The starting design was a 90-residue helical minibinder set against an antitoxin from Gammaproteobacteria.

Target sequence: MGFWDNVGKLAKAGAQAGAKMASDTYGDMKEAQADAARKSDDQLARTIANRSGGTWAIGAARQELKSRGYSDDAIQSLVNRHR

Starting binder: MSLKEKLEELEKKDPEEGKIAKEAYLDALTIAIIAEKSAEFAIELFKTLLEKNREKYTKKTYELLLEFIEKNIKDKETRKKLIELLKKYQ

Folding the sequences together gives this model.
Amino acid sequence: MGFWDNVGKLAKAGAQAGAKMASDTYGDMKEAQADAARKSDDQLARTIANRSGGTWAIGAARQELKSRGYSDDAIQSLVNRHR
Amino acid sequence: MSLKEKLEELEKKDPEEGKIAKEAYLDALTIAIIAEKSAEFAIELFKTLLEKNREKYTKKTYELLLEFIEKNIKDKETRKKLIELLKKYQ
Repeated sequence: MGFWDNVGKLAKAGAQAGAKMASDTYGDMKEAQADAARKSDDQLARTIANRSGGTWAIGAARQELKSRGYSDDAIQSLVNRHR
Repeated sequence: MSLKEKLEELEKKDPEEGKIAKEAYLDALTIAIIAEKSAEFAIELFKTLLEKNREKYTKKTYELLLEFIEKNIKDKETRKKLIELLKKYQ
């Protein structure tokens, strides 16, 4: 399956509810968010600092810390303590 | 010229730069899908992607991402925030 076929599937998923690829993407998002919600502030900062679990885990950790009231600067300070 | 045509032209001219831009384009599509459910996660994920690729993305990759966001992110406030992030990391 070529690059442009993949692009077409992703674009259709964004335009049509219930597509398998969109459903899988939303599932991955919810799992990453749920995993982050179970972690302490220090565990979240360590996830970002160590780049543990890849881009999705890092993004979810950042989102979670922000929902807990940390600013971008405060998140960076937390992350720096674990480097 | 369409984004598809721009990507193909870039790949012909510089295959390595074209590969980078294509990967960025697929990541941007994923961001657009996520943004339909969670603008906040889409924004944090895009920030993470930009940080990860800061030394990898070229000027042409940033230009293609800007055009992608302008054309494909439906929500005005989300689009504005993603463009602001893009300019910050450029």

Binder helix 1 lay against target W4, and helix 2 ran past target F3, V7 and L10 to T25, Y26 and W56. Helix 3 covered the target helix around W56, with salt bridges to target R62, K66 and D72. Every structure and effect on binding here was computed rather than measured. Each step edited the running best binder, and only improvements were carried forward.

## Step 1: K37I

With K37I, predicted binding fell sharply. The helix 2 lysine had rested against target Y26, and the variant could not be placed reliably. Lysine can lay its flexible chain along an aromatic ring while keeping its charge in water, something a branched isoleucine probably could not imitate.

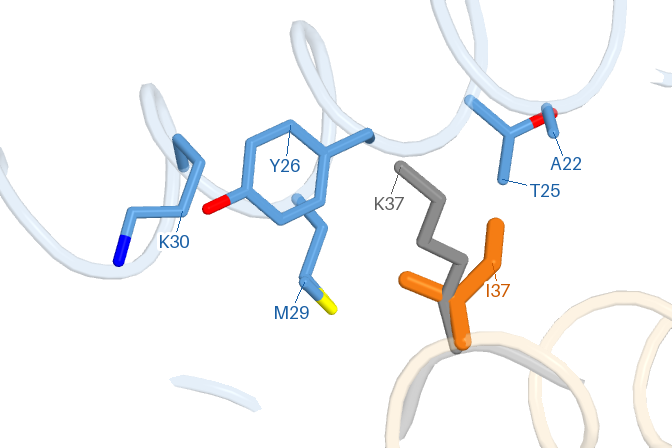
K37I near target Y26, M29 and K30, with the old side chain gray, the new one orange and target residues blue. Throughout, dashed lines are the polar contacts of just the one model drawn; the description keeps to bonds found in a majority of the models.

## Step 2: L29E+T48L

The L29E+T48L variant lost predicted affinity. Binder L29 had contacted target V7 and L10, and binder T48 had met target T55 and I58. No dependable pose emerged. A carboxylate against that greasy V7 and L10 patch seemed the likelier culprit, but neither edit was tried alone.

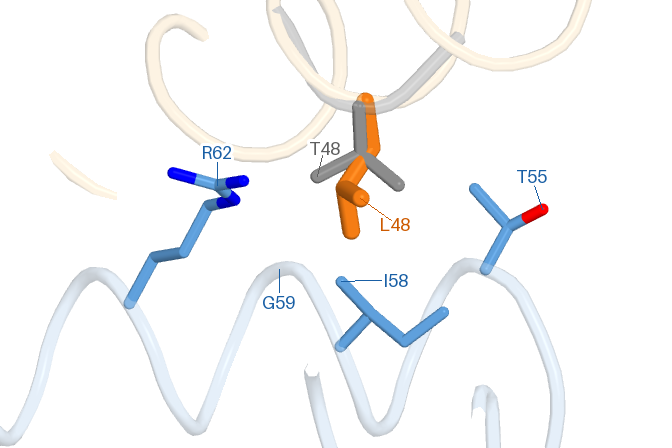
T48L near target T55 and I58, with the variant laid onto the earlier pose.

## Step 3: K37E+F41V

The K37E+F41V variant's modelled grip was far looser, and its placement uncertain. One edit reversed the charge beside target Y26. The other removed a helix 3 ring that had spanned target M29, W56, G59, A60 and Q63. Either could have been costly.

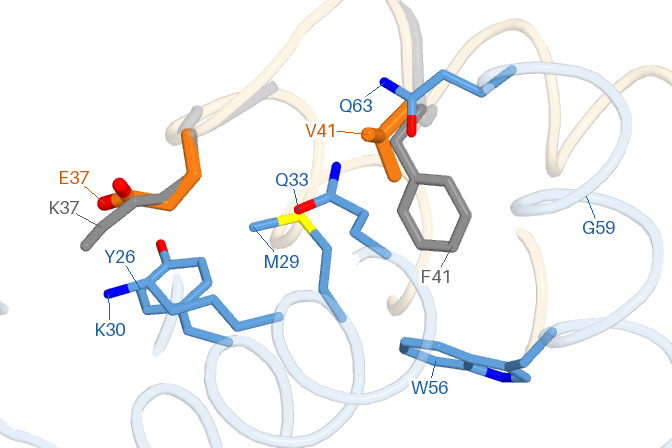
K37E+F41V near target Y26, M29 and W56, with the variant laid onto the earlier pose.

## Step 4: F41A

Put simply, F41A was predicted to make the binder stick less tightly. The phenylalanine had bridged the target helices bearing M29 and W56. A methyl group presumably left that space unfilled, although there was no trustworthy structure to confirm it.

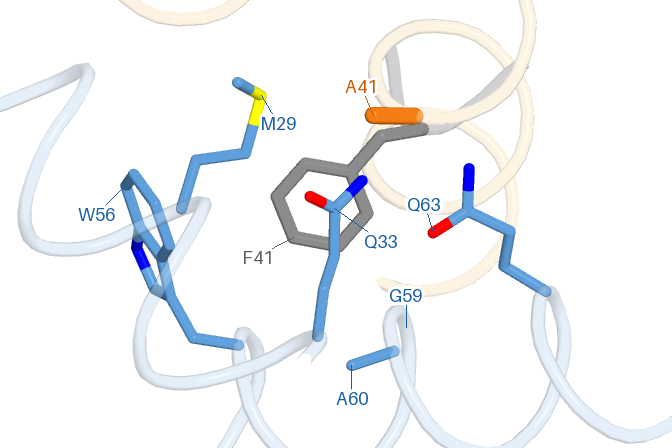
F41A near target M29, W56 and Q63, with the variant laid onto the earlier pose.

## Step 5: E40D+K52E

For E40D+K52E, the affinity prediction pointed up, and this became the running best. Binder position 40 only grazed target Q63 before and after. At position 52, a lysine that had brushed target T55 gave way to a glutamate hydrogen-bonded to it. An acid might also suit nearby target R51, though the gain belonged to the pair of edits.

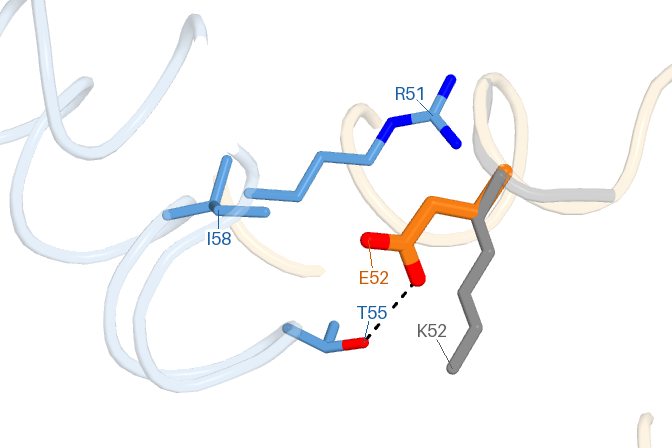
K52E beside target R51, T55 and I58.

## Step 6: K37Q

With K37Q, predicted binding went down. Glutamine kept the contact with target Y26 and also reached M29, while binder S38 lost its own contact with that methionine. Merely touching the tyrosine was apparently not enough, so lysine's length or charge may have mattered.

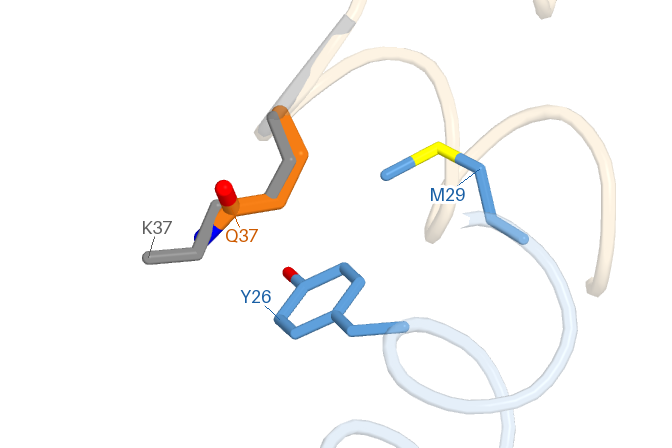
K37Q beside target Y26 and M29.

## Step 7: E44Q

E44Q brought a loss of predicted affinity. On helix 3, the glutamine still lay against target G59, R62 and Q63, but the salt bridge to target K66 was gone. Binder K47 also lost its bridge to target D72, and binder S38 its contact with target M29. The acid seemed worth having despite its closeness to the negative D72.

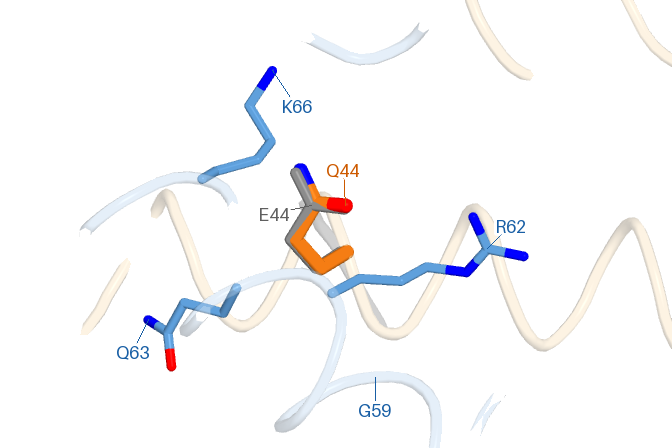
E44Q among target G59, R62, Q63 and K66.

## Step 8: F41T+L49N

The F41T+L49N variant's computed hold on the target was much weaker, with no reliable pose. Small polar residues replaced both the ring between target M29 and W56 and a leucine touching target T55. Lost hydrophobic burial was a plausible cause, though I could not apportion it.

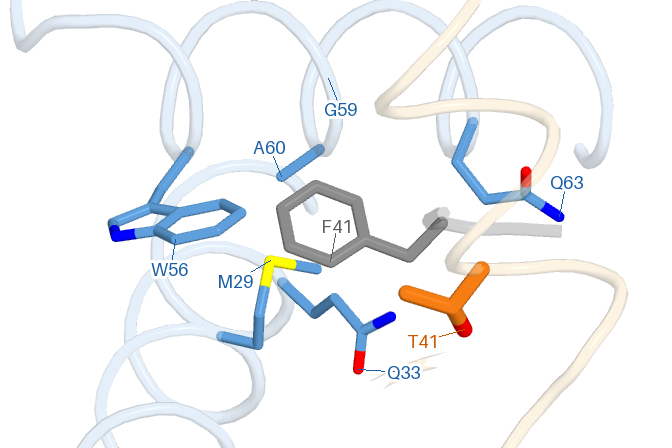
F41T near target M29, W56 and Q63.

## Step 9: E44D

E44D was expected to make the binder stick far less tightly, and the complex could not be modelled with confidence. Aspartate kept the charge but was a methylene shorter. Taken with E44Q, this suggested that the position needed both charge and reach to pair with target K66.

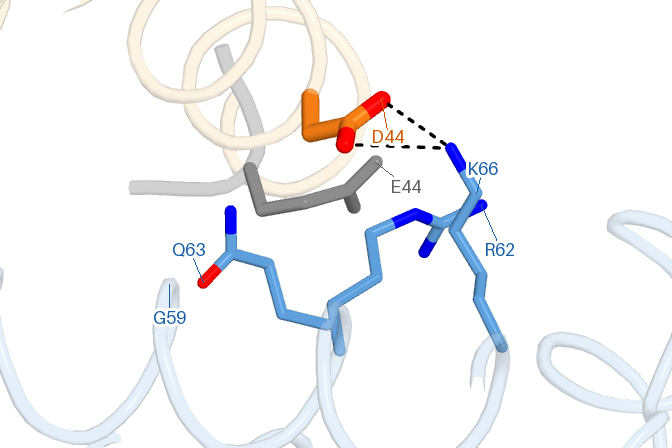
E44D near target R62, Q63 and K66.

## Step 10: L7V+T48K

For L7V+T48K, the affinity prediction dropped steeply, leaving no convincing pose. Valine shortened a helix 1 side chain that had touched target W4. Lysine put a long cation where threonine had met target T55 and I58, near the positive R62. Poorer packing, repulsion or both could have been responsible.

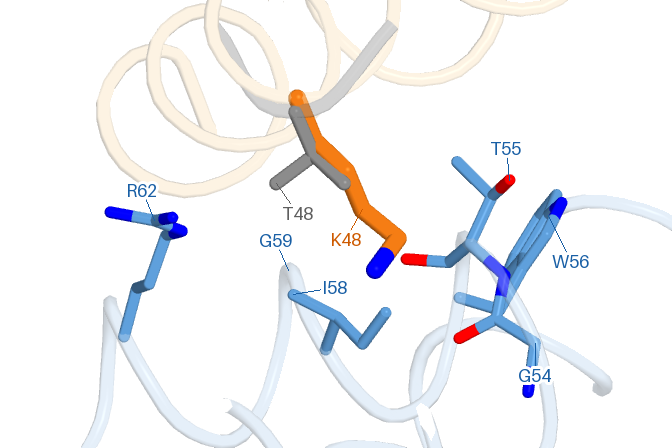
T48K near target T55, I58 and R62, with the variant laid onto the earlier pose.

## Step 11: L26K

With L26K, predicted binding went up, and the edit joined the running best. The helix 2 leucine had touched target F3 and V7, whereas the lysine made no consistent target contact. Lysine tolerates exposure to water better, but the contacts did not explain the gain.

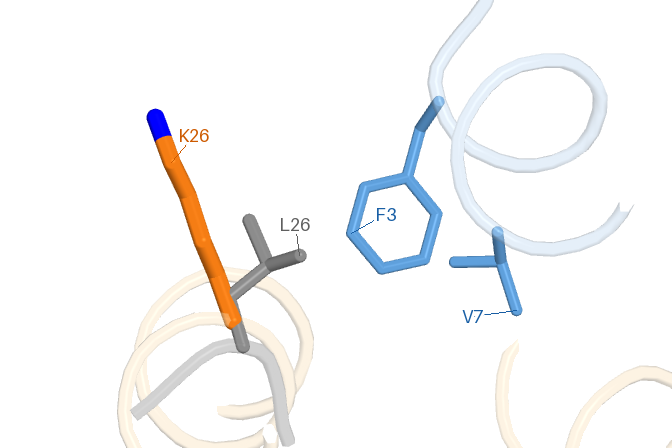
L26K near target F3 and V7.

## Step 12: F41H

F41H brought a large loss of predicted affinity and an unsettled binding mode. Histidine kept a ring, but a smaller and more polar one. The site between target M29 and W56 appeared to prefer phenylalanine's nonpolar bulk, consistent with the alanine, valine and threonine variants.

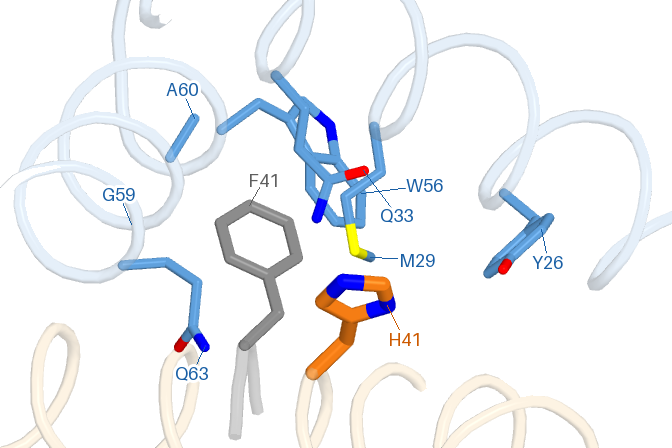
F41H near target M29, W56, G59 and A60.

## Step 13: I33V

The I33V variant's modelled grip was looser than before. On helix 2, valine retained the contacts with target A22, T25 and Y26, including the backbone hydrogen bond to Y26. The unchanged partners offered no explanation, though one carbon fewer may have made the fit less snug.

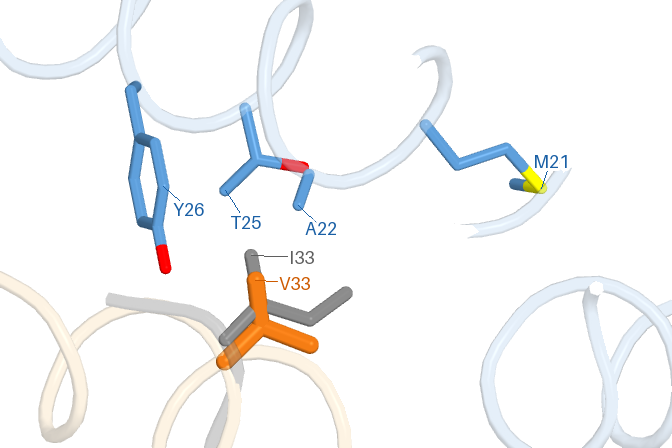
I33V beside target M21, A22, T25 and Y26.

## Step 14: E8G+T48Q

In short, E8G+T48Q was predicted to make the binder hold on far less well, and its position was unresolved. Glycine removed a side chain that had leaned on target W4 and may have loosened helix 1. Glutamine was perhaps too long for threonine's place by target T55 and I58. The effects could not be separated.

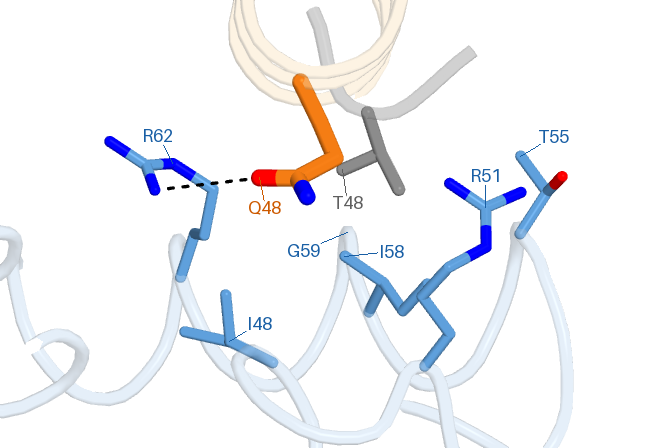
T48Q near target R51, T55, I58 and R62.

## Step 15: K37I

For K37I, now on the background of E40D+K52E and L26K, the affinity prediction again fell steeply. Here the lysine had lain against both target Y26 and M29, and the isoleucine variant once more found no secure pose. Greater hydrophobicity seemed no substitute for lysine.

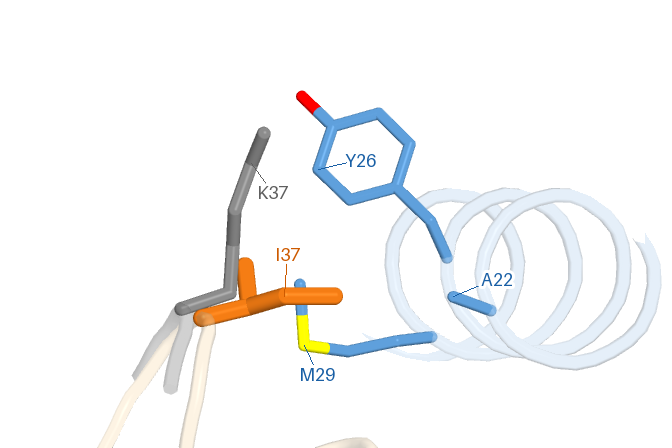
K37I near target A22, Y26 and M29.

## Step 16: T48W

With T48W, predicted binding declined. Tryptophan kept target I58 but exchanged T55 for R51. Farther off, binder I33 lost target A22, T25 and the backbone hydrogen bond to Y26, while picking up G14. Binder Y25 reached target W4 and binder D40 hydrogen-bonded to target Q63, but these did not compensate. The bulky indole seemed to have shifted the whole interface.

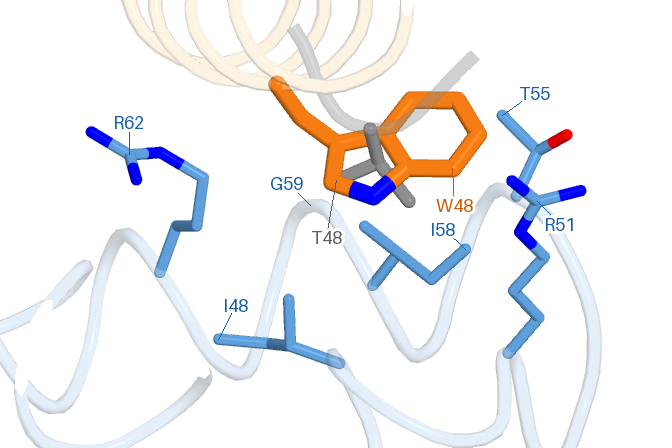
T48W near target R51, T55 and I58.

## Step 17: Y25L

Y25L brought a gain in predicted affinity and was carried forward. The helix 2 tyrosine had touched target F3 and V7, and leucine kept only F3. Around it, binder L3 gained target W4 and binder L29 gained target F3 and N6, while binder E8 and K22 lost W4 and F3, respectively. The smaller side chain may have let the target's N-terminal helix settle against the leucines.

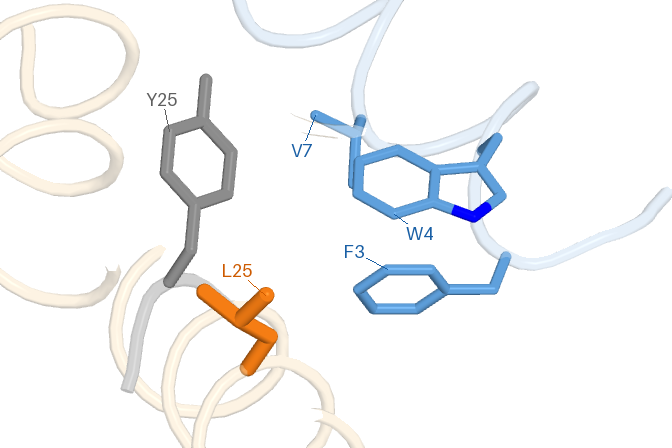
Y25L beside target F3, W4 and V7.

## Step 18: L45K

The L45K variant's computed grip was far looser. The helix 3 lysine still touched target T55 and W56, probably at the cost of partly burying a charge. Binder E52 lost its hydrogen bond to target T55, and binder I33 lost target A17 and its backbone bond to Y26. A new contact between binder E44 and target G59 did not offset this.

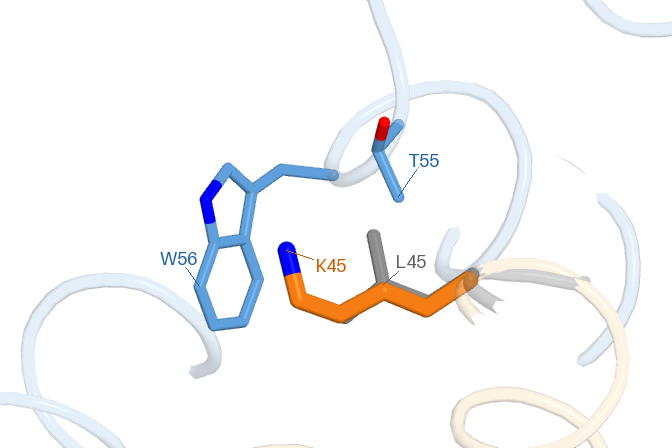
L45K beside target T55 and W56, with the old binder laid onto the new pose.

## Step 19: L49I

Put simply, L49I was predicted to make the binder stick more tightly, and it was kept. Both isomers only skimmed target T55 from helix 3, so the contacts left the improvement unexplained.

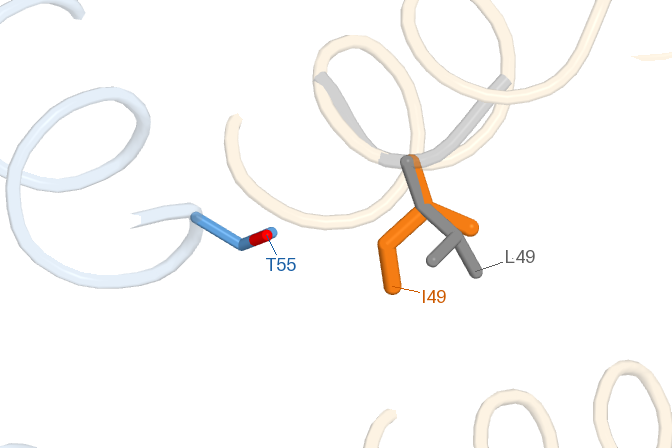
L49I near target T55.

## The final design and what the target favored

The best design combined Y25L+L26K+E40D+L49I+K52E. Its predicted binding was far better than the starting design's, and its interface was modelled with confidence.

Final binder: MSLKEKLEELEKKDPEEGKIAKEALKDALTIAIIAEKSADFAIELFKTILEENREKYTKKTYELLLEFIEKNIKDKETRKKLIELLKKYQ

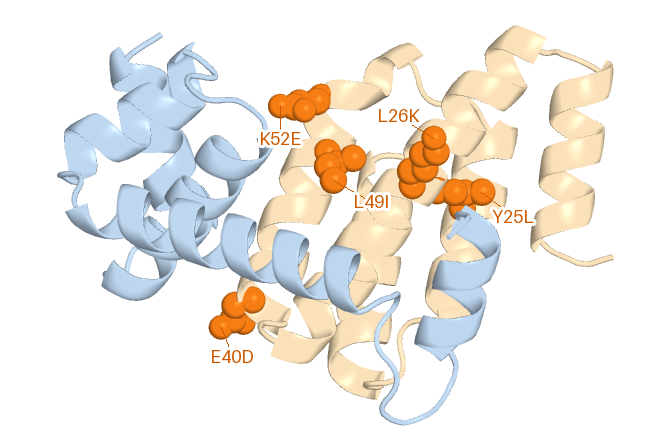
The final complex, with the target pale blue, the binder pale orange and side chains that differ from the start as orange spheres.

The predictions favored a nonpolar center on the binder: F41 between target M29 and W56, L45 against target T55 and W56, and isoleucine rather than valine at 33, beside target A22, T25 and Y26. Around it they favored long charged side chains, with K37 along target Y26 and E44 reaching target K66. Binder E52, introduced together with D40, ended up hydrogen-bonded to target T55 and salt-bridged to R51.

Near target F3, they preferred leucine at binder position 25 and lysine at 26, both of which touched that ring in the final model. Isoleucine was preferred at the peripheral position 49. A small threonine seemed to suit position 48, since every variant with something larger fared worse, although only tryptophan was tried alone.

The changes to avoid, by these predictions, were a smaller or more polar residue at 41, a positive charge at 45, bulk at 48, replacement of the lysine at 37, and shortening or neutralizing the glutamate at 44.